Scientist: The target is UPF0235 protein E6K63_04520 from Nitrospirota: MSRSSVRDSPEGAVLTVQVQPKAARTEYMGTHGDALKFRVAAPPVEGAANEALRSFLAQRFGLSKGAVVVRAGLASRRKQVLLTGVPASLVRDVLPDRPSRSESRGGNRLRDTAV

The starting binder is a nanobody: QVQLVESGGGVVQAGGSLRLSCAASGSTSGIRYMAWYRQAPGNVRRLVAAINMDTGRGNYEDSVRGRFTISRDNAENTVSLQMNSLKPEDTAIYYCNVHQYDSVARVWRKSWGQGTQVTVSS

The predicted pose of the binder on its target:
């Protein structure tokens, strides 16, 4: 089943993203509805969140920052982002619907251990 | 349509190193990314590292960052994965993968190699 959060275009993959500013670090949070959710280490001012998102995606896909283009939603938490030259199928592998929880967990903290 | 041949797998002691290689041949136009995935027994195939064939820049899953290096051979549509400081949890079948844009058919295509076994003993 295809989700509308990532689609192919001739220029590359177009992502629907949702951005949450004021995080301690920039990280991908998985699919929320029809969008890929990111927390960004940026103040809640226009431009700062876009720059943090562009830098994160450029690094994740081996792109220059110029190849990551916020196509719509420059002033909105919900954005359309082009990843130039990147296929949607690679995006789905790099940014899976449900990222692994092992990065945030240490030891044997089981049932209630969301920290 | 594109053929991928992996090599370099084997058995190695923990702390050791291996270098995997993957060569693409056949219909190789439009290759944009090459990547390594791995699949441990009972698990799904997961991305390990990908390299942008235009920029030469790689990205890595967190568990291998700093230990593994993906690199390309400029003219040969070949990718290598240098794996250092190997751990038993790196044991898996490693698969080469390519993403290419077919500009005639105007579609993205994804192709897989046959896989090469890496076994890290403690």
């Amino acid at each position: 089943m295809s989700r509308s959060s990532v689609r192919d275009s001739p220029e590359g993959a177009v992502l629907t993203v949702q951005v949450q500013p004021k995080a301690a670090r920039t990280e991908y949070m998985g699919t929320h509805g029809d969008a890929l959710k990111f927390r960004v280490a940026a103040p809640p001012v226009e431009g700062a969140a876009n720059e943090a998102l562009r830098s994160f995606l450029a690094q994740r896909f081996g792109l220059s920052k110029g190849a990551v283009v916020v196509r719509a939603g420059l002033a909105s938490r919900r954005k359309q982002v082009l990843l130039t030259g990147v296929p949607a199928s690679l995006v789905r592998d790099v940014l899976p619907d449900r990222p692994s929880r092992s990065e945030s967990r240490g030891g044997n903290r089981l049932r209630d251990t969301a920290v | 349509q594109v053929q991928l041949v992996e090599s370099g797998g084997g058995v190695v002691q923990a702390g050791g190193s291996l270098r995997l290689s993957c060569a693409a041949s056949g219909s190789t136009s439009g290759i944009r990314y090459m990547a390594w995935y791995r699949q441990a027994p009972g698990n799904v195939r997961r991305l390990v590292a990908a390299i942008n064939m235009d920029t030469g820049r790689g990205n890595y899953e967190d568990s291998v960052r700093g230990r593994f290096t993906i690199s390309r051979d400029n003219a040969e549509n070949t990718v290598s994965l240098q794996m250092n400081s190997l751990k038993p949890e790196d044991t898996a079948i490693y698969y080469c993968n390519v993403h290419q844009y077919d500009s005639v058919a105007r579609v993205w295509r994804k192709s897989w190699g046959q896989g090469t076994q890496v076994t890290v003993s403690s």

Where do they meet?

Colleague: Numbering each chain sequentially, without an antibody scheme, the site spans the target's loops Gly62 to Ser64 and Gly85 to Pro87, and its helical Arg60, Phe61, Ser89, Leu90, Asp93 and Val94, plus Asp8 and Pro10. All structures and binding effects here are computed, not measured, and may be mistaken.

Scientist: In CDR2, Thr55 and Asn59 hydrogen-bond to the target backbone at Gly62 and Arg60, respectively. Does T55Y/N59Y reduce affinity?

Colleague: No, predicted affinity stays about level, and the starting design remains our baseline. The binder shifts, with Tyr55 against target Leu63 and Tyr59 against target Arg60 and Val94. Ring packing may offset the lost hydrogen bonds.

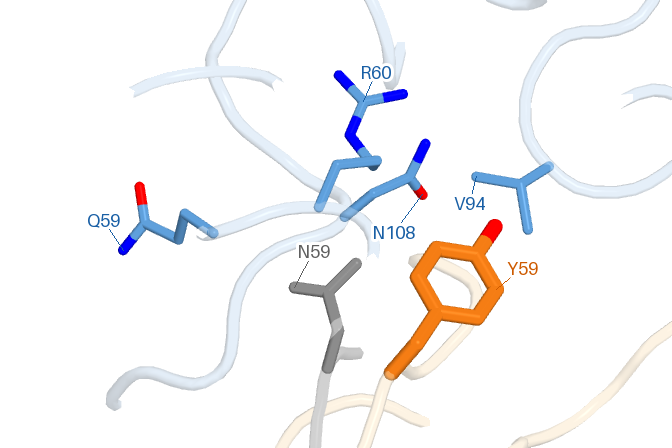
N59Y, with the old side chain gray, the new one orange, and target Gln59, Arg60, Val94 and Asn108 blue. These views use one predicted model apiece and draw its polar contacts as dashes; the description keeps to bonds found in a majority of the models.

Scientist: Arg32 in CDR1 only grazes target Gly85. Does R32Q make a weaker binder?

Colleague: Yes, weaker in the prediction. Gln32 still grazes Gly85, but the binder moves and its Trp108 loses contact with target Val86. The arginine may help position the binder indirectly.

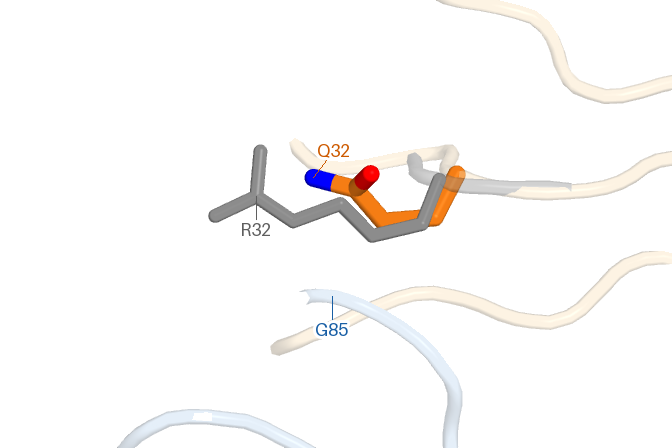
R32Q beside target Gly85.

Scientist: CDR2's Asn52 hydrogen-bonds to target Gly62's backbone, and CDR3's Lys110 forms a salt bridge with target Asp93. Say whether N52Y/K110Y hurts or helps.

Colleague: It hurts predicted binding badly, leaving no reliable placement for the binder. A bulky ring may not fit where Asn52 meets the target loop, though the two mutations' effects can't be separated.

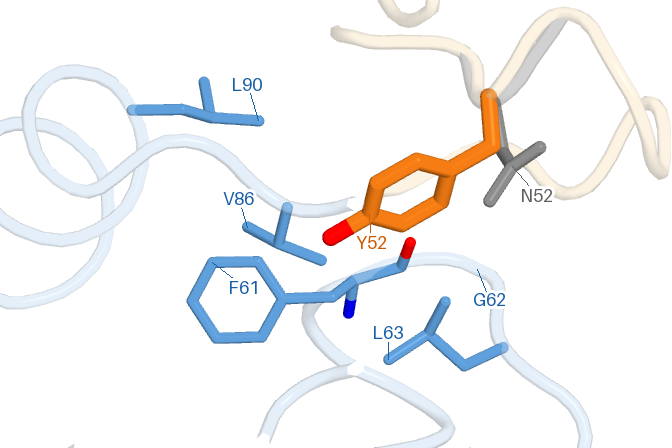
N52Y overlaid on the baseline pose, near target Phe61, Gly62 and Leu63.

Scientist: Gly56 in CDR2 has no consistent target contact. Can you tell me whether G56N improves or worsens binding?

Colleague: It improves predicted binding, so G56N joins the baseline. Asn56 has no consistent contact either, so the contacts don't explain the gain.

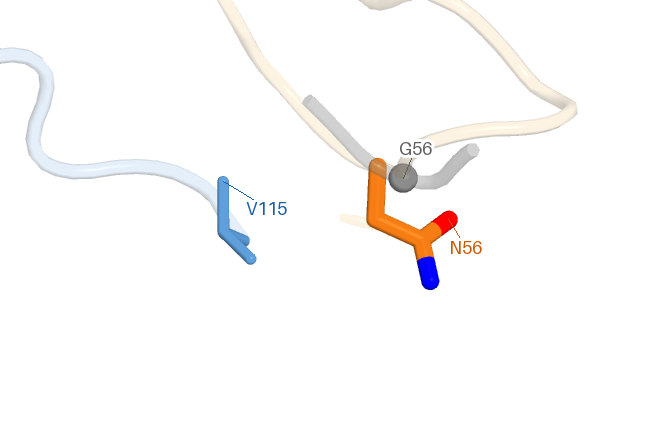
G56N with target Val115.

Scientist: CDR1's Tyr33 lies against target Phe61, Val86, Pro87 and Leu90, and hydrogen-bonds to Phe61's backbone. Will Y33F let the binder engage more strongly?

Colleague: No, it is expected to engage about as strongly, and the baseline keeps tyrosine. Phe33 loses Phe61 but holds the other nonpolar contacts, suggesting that the ring matters more than the hydroxyl.

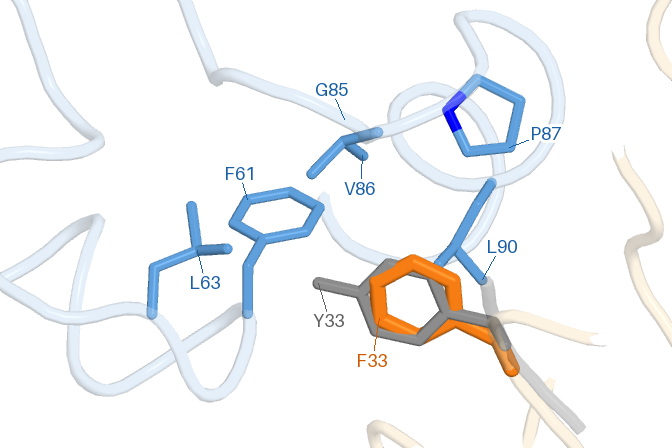
Y33F among target Phe61, Val86, Pro87 and Leu90.

Scientist: Tyr33 covers that nonpolar patch, while CDR3's Tyr101 just brushes target Pro10. What happens with Y33N/Y101R?

Colleague: Binding is predicted to deteriorate. Arg101 rests against target Pro10, and Asn33 hydrogen-bonds to target Gly85's backbone but retains only Leu90 from the patch. The binder shifts, and its Asn52 loses the bond to target Gly62. Losing the ring at 33 is a plausible cause, though Y101R may contribute.

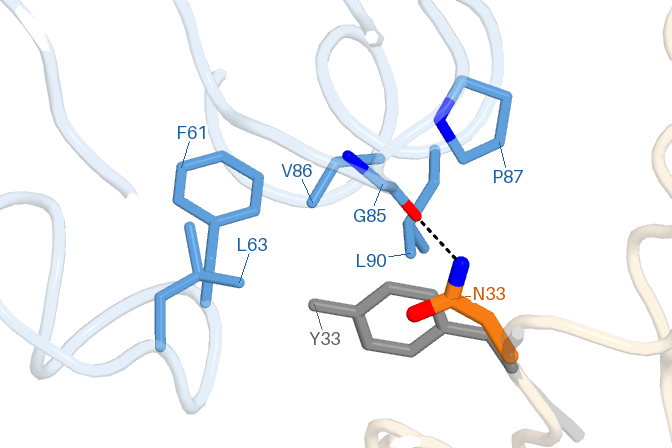
Y33N near target Phe61, Gly85 and Leu90.

Scientist: CDR2's Arg57 touches target Gly62 and hydrogen-bonds to target Leu63's backbone, while binder Gly58 makes no lasting contact. Does R57Y/G58F reduce affinity?

Colleague: Yes, predicted affinity falls sharply. Tyr57 lies against target Gly62 and Leu63 without the hydrogen bond, and Phe58 reaches target Asp112, Thr113 and Ala114. Binder Asn52 loses its bond to Gly62, and binder Asn59 its packing against target Arg60. The rings may disturb how CDR2 sits.

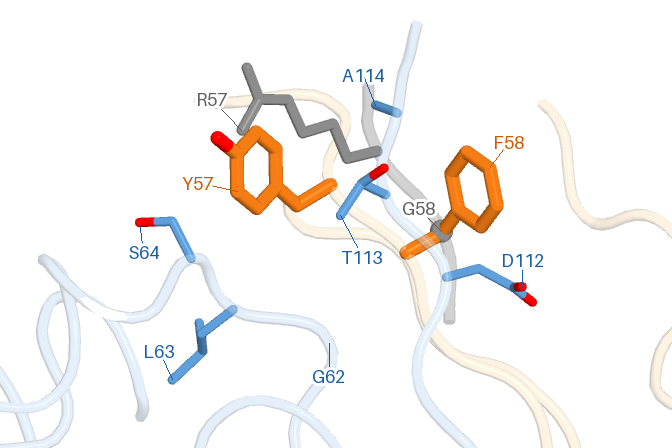
R57Y/G58F, with the old binder overlaid on the new pose, near target Gly62, Leu63 and Asp112 to Ala114.

Scientist: Next to the uninvolved Gly58, binder Asn59 both touches and hydrogen-bonds to target Arg60. Does G58R/N59T make a weaker binder?

Colleague: Yes, much weaker, as modelled. Thr59 keeps the backbone bond and Arg58 skims target Gly62, but the binder moves and its Arg57 loses the bond to target Leu63. Glycine at 58 may allow a backbone shape that larger residues disfavor.

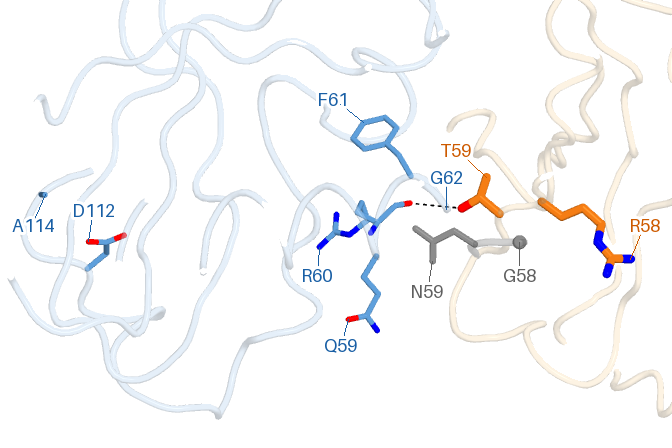
G58R/N59T near target Arg60, Phe61 and Gly62.

Scientist: Say whether R57M/G58R hurts or helps, given that it replaces the arginine holding target Gly62 and Leu63, and that same glycine.

Colleague: It hurts greatly in the prediction, and no dependable pose emerges. Replacing Gly58 is common to this design and the previous two, which makes it the suspect, although none changes it alone.

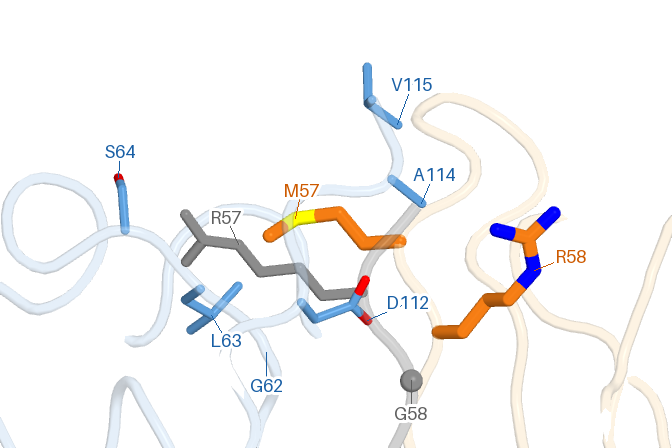
R57M/G58R with target Gly62, Leu63 and Ser64.

Scientist: In the current baseline's CDR3, Tyr101 brushes target Pro10, and Lys110 only grazes target Ser89 and Asp93. Does Y101W/K110E improve or worsen binding?

Colleague: It improves predicted binding greatly, and both mutations join G56N in the baseline. The binder repositions, with Trp101 making no consistent contact and Glu110 near target Asp93, where like charges should repel. These contacts don't explain the gain, and neither mutation can take sole credit.

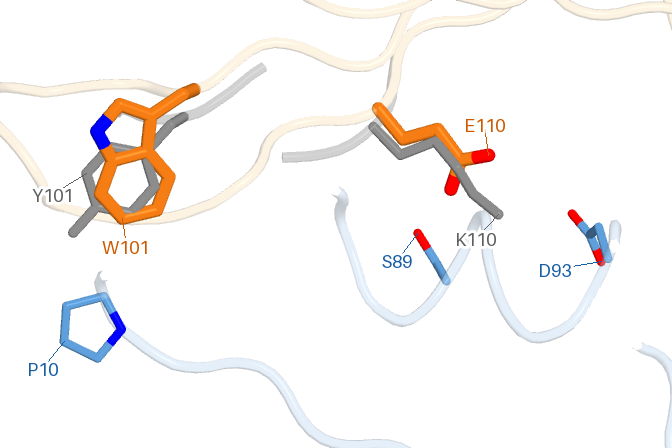
Y101W/K110E with target Pro10, Ser89 and Asp93.

Scientist: CDR3's Trp108 lies across target Gly85, Val86 and Pro87. Will W108Y let the binder engage more strongly?

Colleague: No, far less strongly, by prediction. Tyr108 keeps Val86 and Pro87 but trades Gly85 for target Asp8. In the shifted pose, binder Trp101 meets target Pro10, framework Leu47 loses target Val94, and binder Asp62 nears the like-charged target Glu103. The broader tryptophan ring probably seats the binder better.

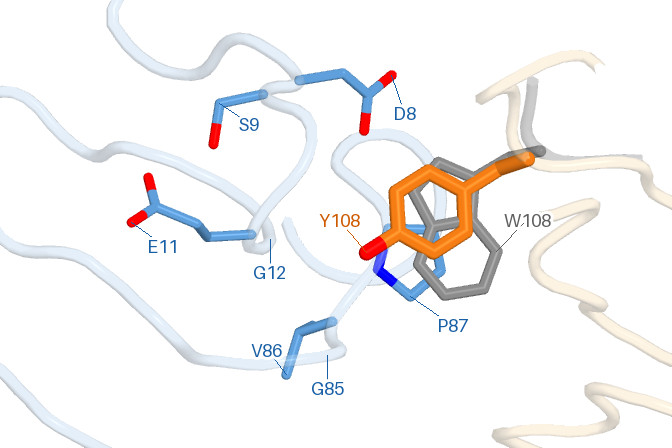
W108Y near target Asp8, Gly85, Val86 and Pro87.

Scientist: Binder Tyr33 covers the target's nonpolar patch, and binder Arg57 holds its Gly62 loop. What happens with Y33M/R57Y?

Colleague: Computed binding deteriorates severely, with no trustworthy pose. Flexible methionine may be a poor substitute for a flat ring, though R57Y could share the blame.

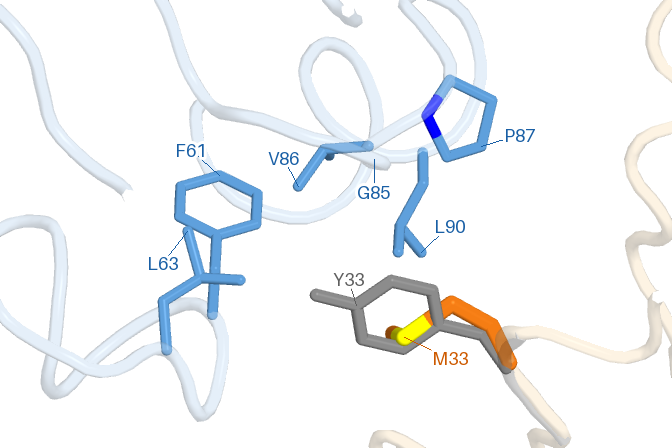
Y33M overlaid on the baseline pose, among target Phe61, Val86, Pro87 and Leu90.

Scientist: Y33L/N59G replaces that same ring and the asparagine bonded to target Arg60. Does it reduce affinity?

Colleague: Yes, predicted affinity drops steeply, and the binder's placement becomes uncertain. Branched leucine may fit the patch poorly, while glycine removes a contacting side chain and could loosen CDR2.

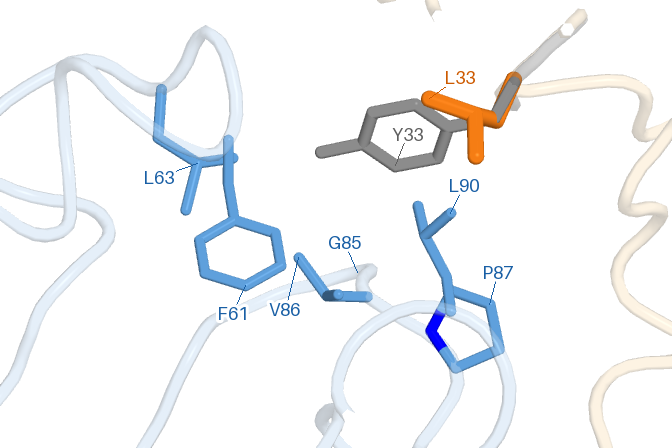
Y33L overlaid on the baseline pose, near target Phe61, Val86, Pro87 and Leu90.

Scientist: Binder Arg57 bonds to target Leu63, while CDR3's His99 touches target Pro87 and Leu90 and hydrogen-bonds to Ser89. Does R57V/H99F make a weaker binder?

Colleague: No, predicted binding is essentially unchanged, and the baseline stands. Val57 touches target Gly62, and Phe99 meets target Pro87, Ser89 and Leu90. Both old hydrogen bonds go, but binder Glu110 now bonds to Ser89 and escapes target Asp93, which may compensate.

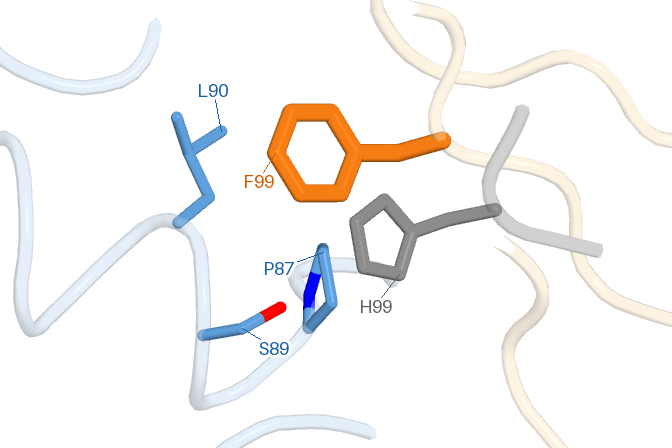
H99F against target Pro87, Ser89 and Leu90.

Scientist: Binder His99 bonds to target Ser89, and binder Trp108 covers target Gly85 to Pro87. Say whether H99Y/W108Q hurts or helps.

Colleague: It is predicted to hurt a great deal. Tyr99 keeps target Pro87 and Leu90 without the bond, and Gln108 touches only target Asp8 and Pro87. As the binder shifts, its Arg32, Trp101 and Glu110 gain contacts with target Gly85, Pro10 and Ser89, respectively, and Glu110 leaves Asp93. Since the previous design tolerates phenylalanine at 99, losing tryptophan is the likelier cause.

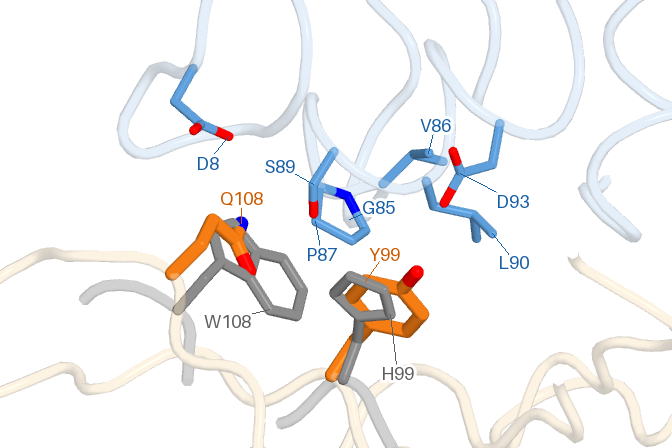
H99Y/W108Q near target Asp8, Val86, Pro87, Ser89 and Leu90.

Scientist: Binder Tyr33 still rests on target Phe61, Val86, Pro87 and Leu90. Can you tell me whether Y33R improves or worsens binding?

Colleague: It worsens predicted binding drastically, and no convincing pose remains. Burying a charge against that nonpolar patch is probably too costly.

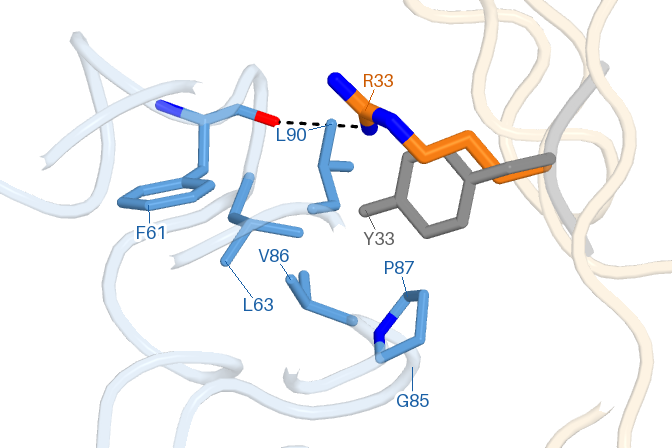
Y33R among target Phe61, Val86, Pro87 and Leu90.

Scientist: Which design is best overall?

Colleague: G56N/Y101W/K110E, predicted to bind far better than the start: QVQLVESGGGVVQAGGSLRLSCAASGSTSGIRYMAWYRQAPGNVRRLVAAINMDTNRGNYEDSVRGRFTISRDNAENTVSLQMNSLKPEDTAIYYCNVHQWDSVARVWRESWGQGTQVTVSS

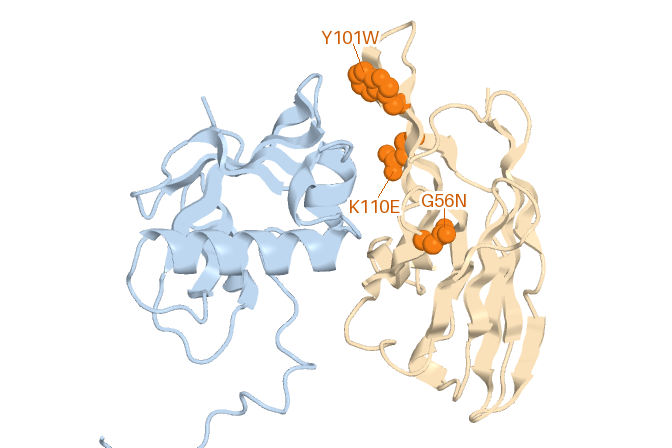
The final complex, with the target pale blue, the binder pale orange, and G56N/Y101W/K110E as orange spheres.

Scientist: So what does this target want from a binder?

Colleague: The predictions favor tyrosine or phenylalanine at binder position 33, over target Val86, Pro87 and Leu90, and tryptophan at 108, across target Gly85 to Pro87. In the best design, binder Asn52, Thr55, Arg57 and Asn59 hydrogen-bond along the target backbone from Arg60 to Leu63, and binder Arg32 bonds to target Gly85. Binder His99 and framework Tyr37 and Leu47 meet the target helix from Ser89 to Val94. Binder positions 55, 57, 59 and 99 tolerate some paired changes that keep packing but give up hydrogen bonds.

The predictions also favor Asn56 and the Trp101/Glu110 pair, for reasons the contacts don't reveal. They argue against nonaromatic residues at 33, smaller ones at 108 and glutamine at 32, and, less certainly, against replacing Gly58 or adding bulk at 52.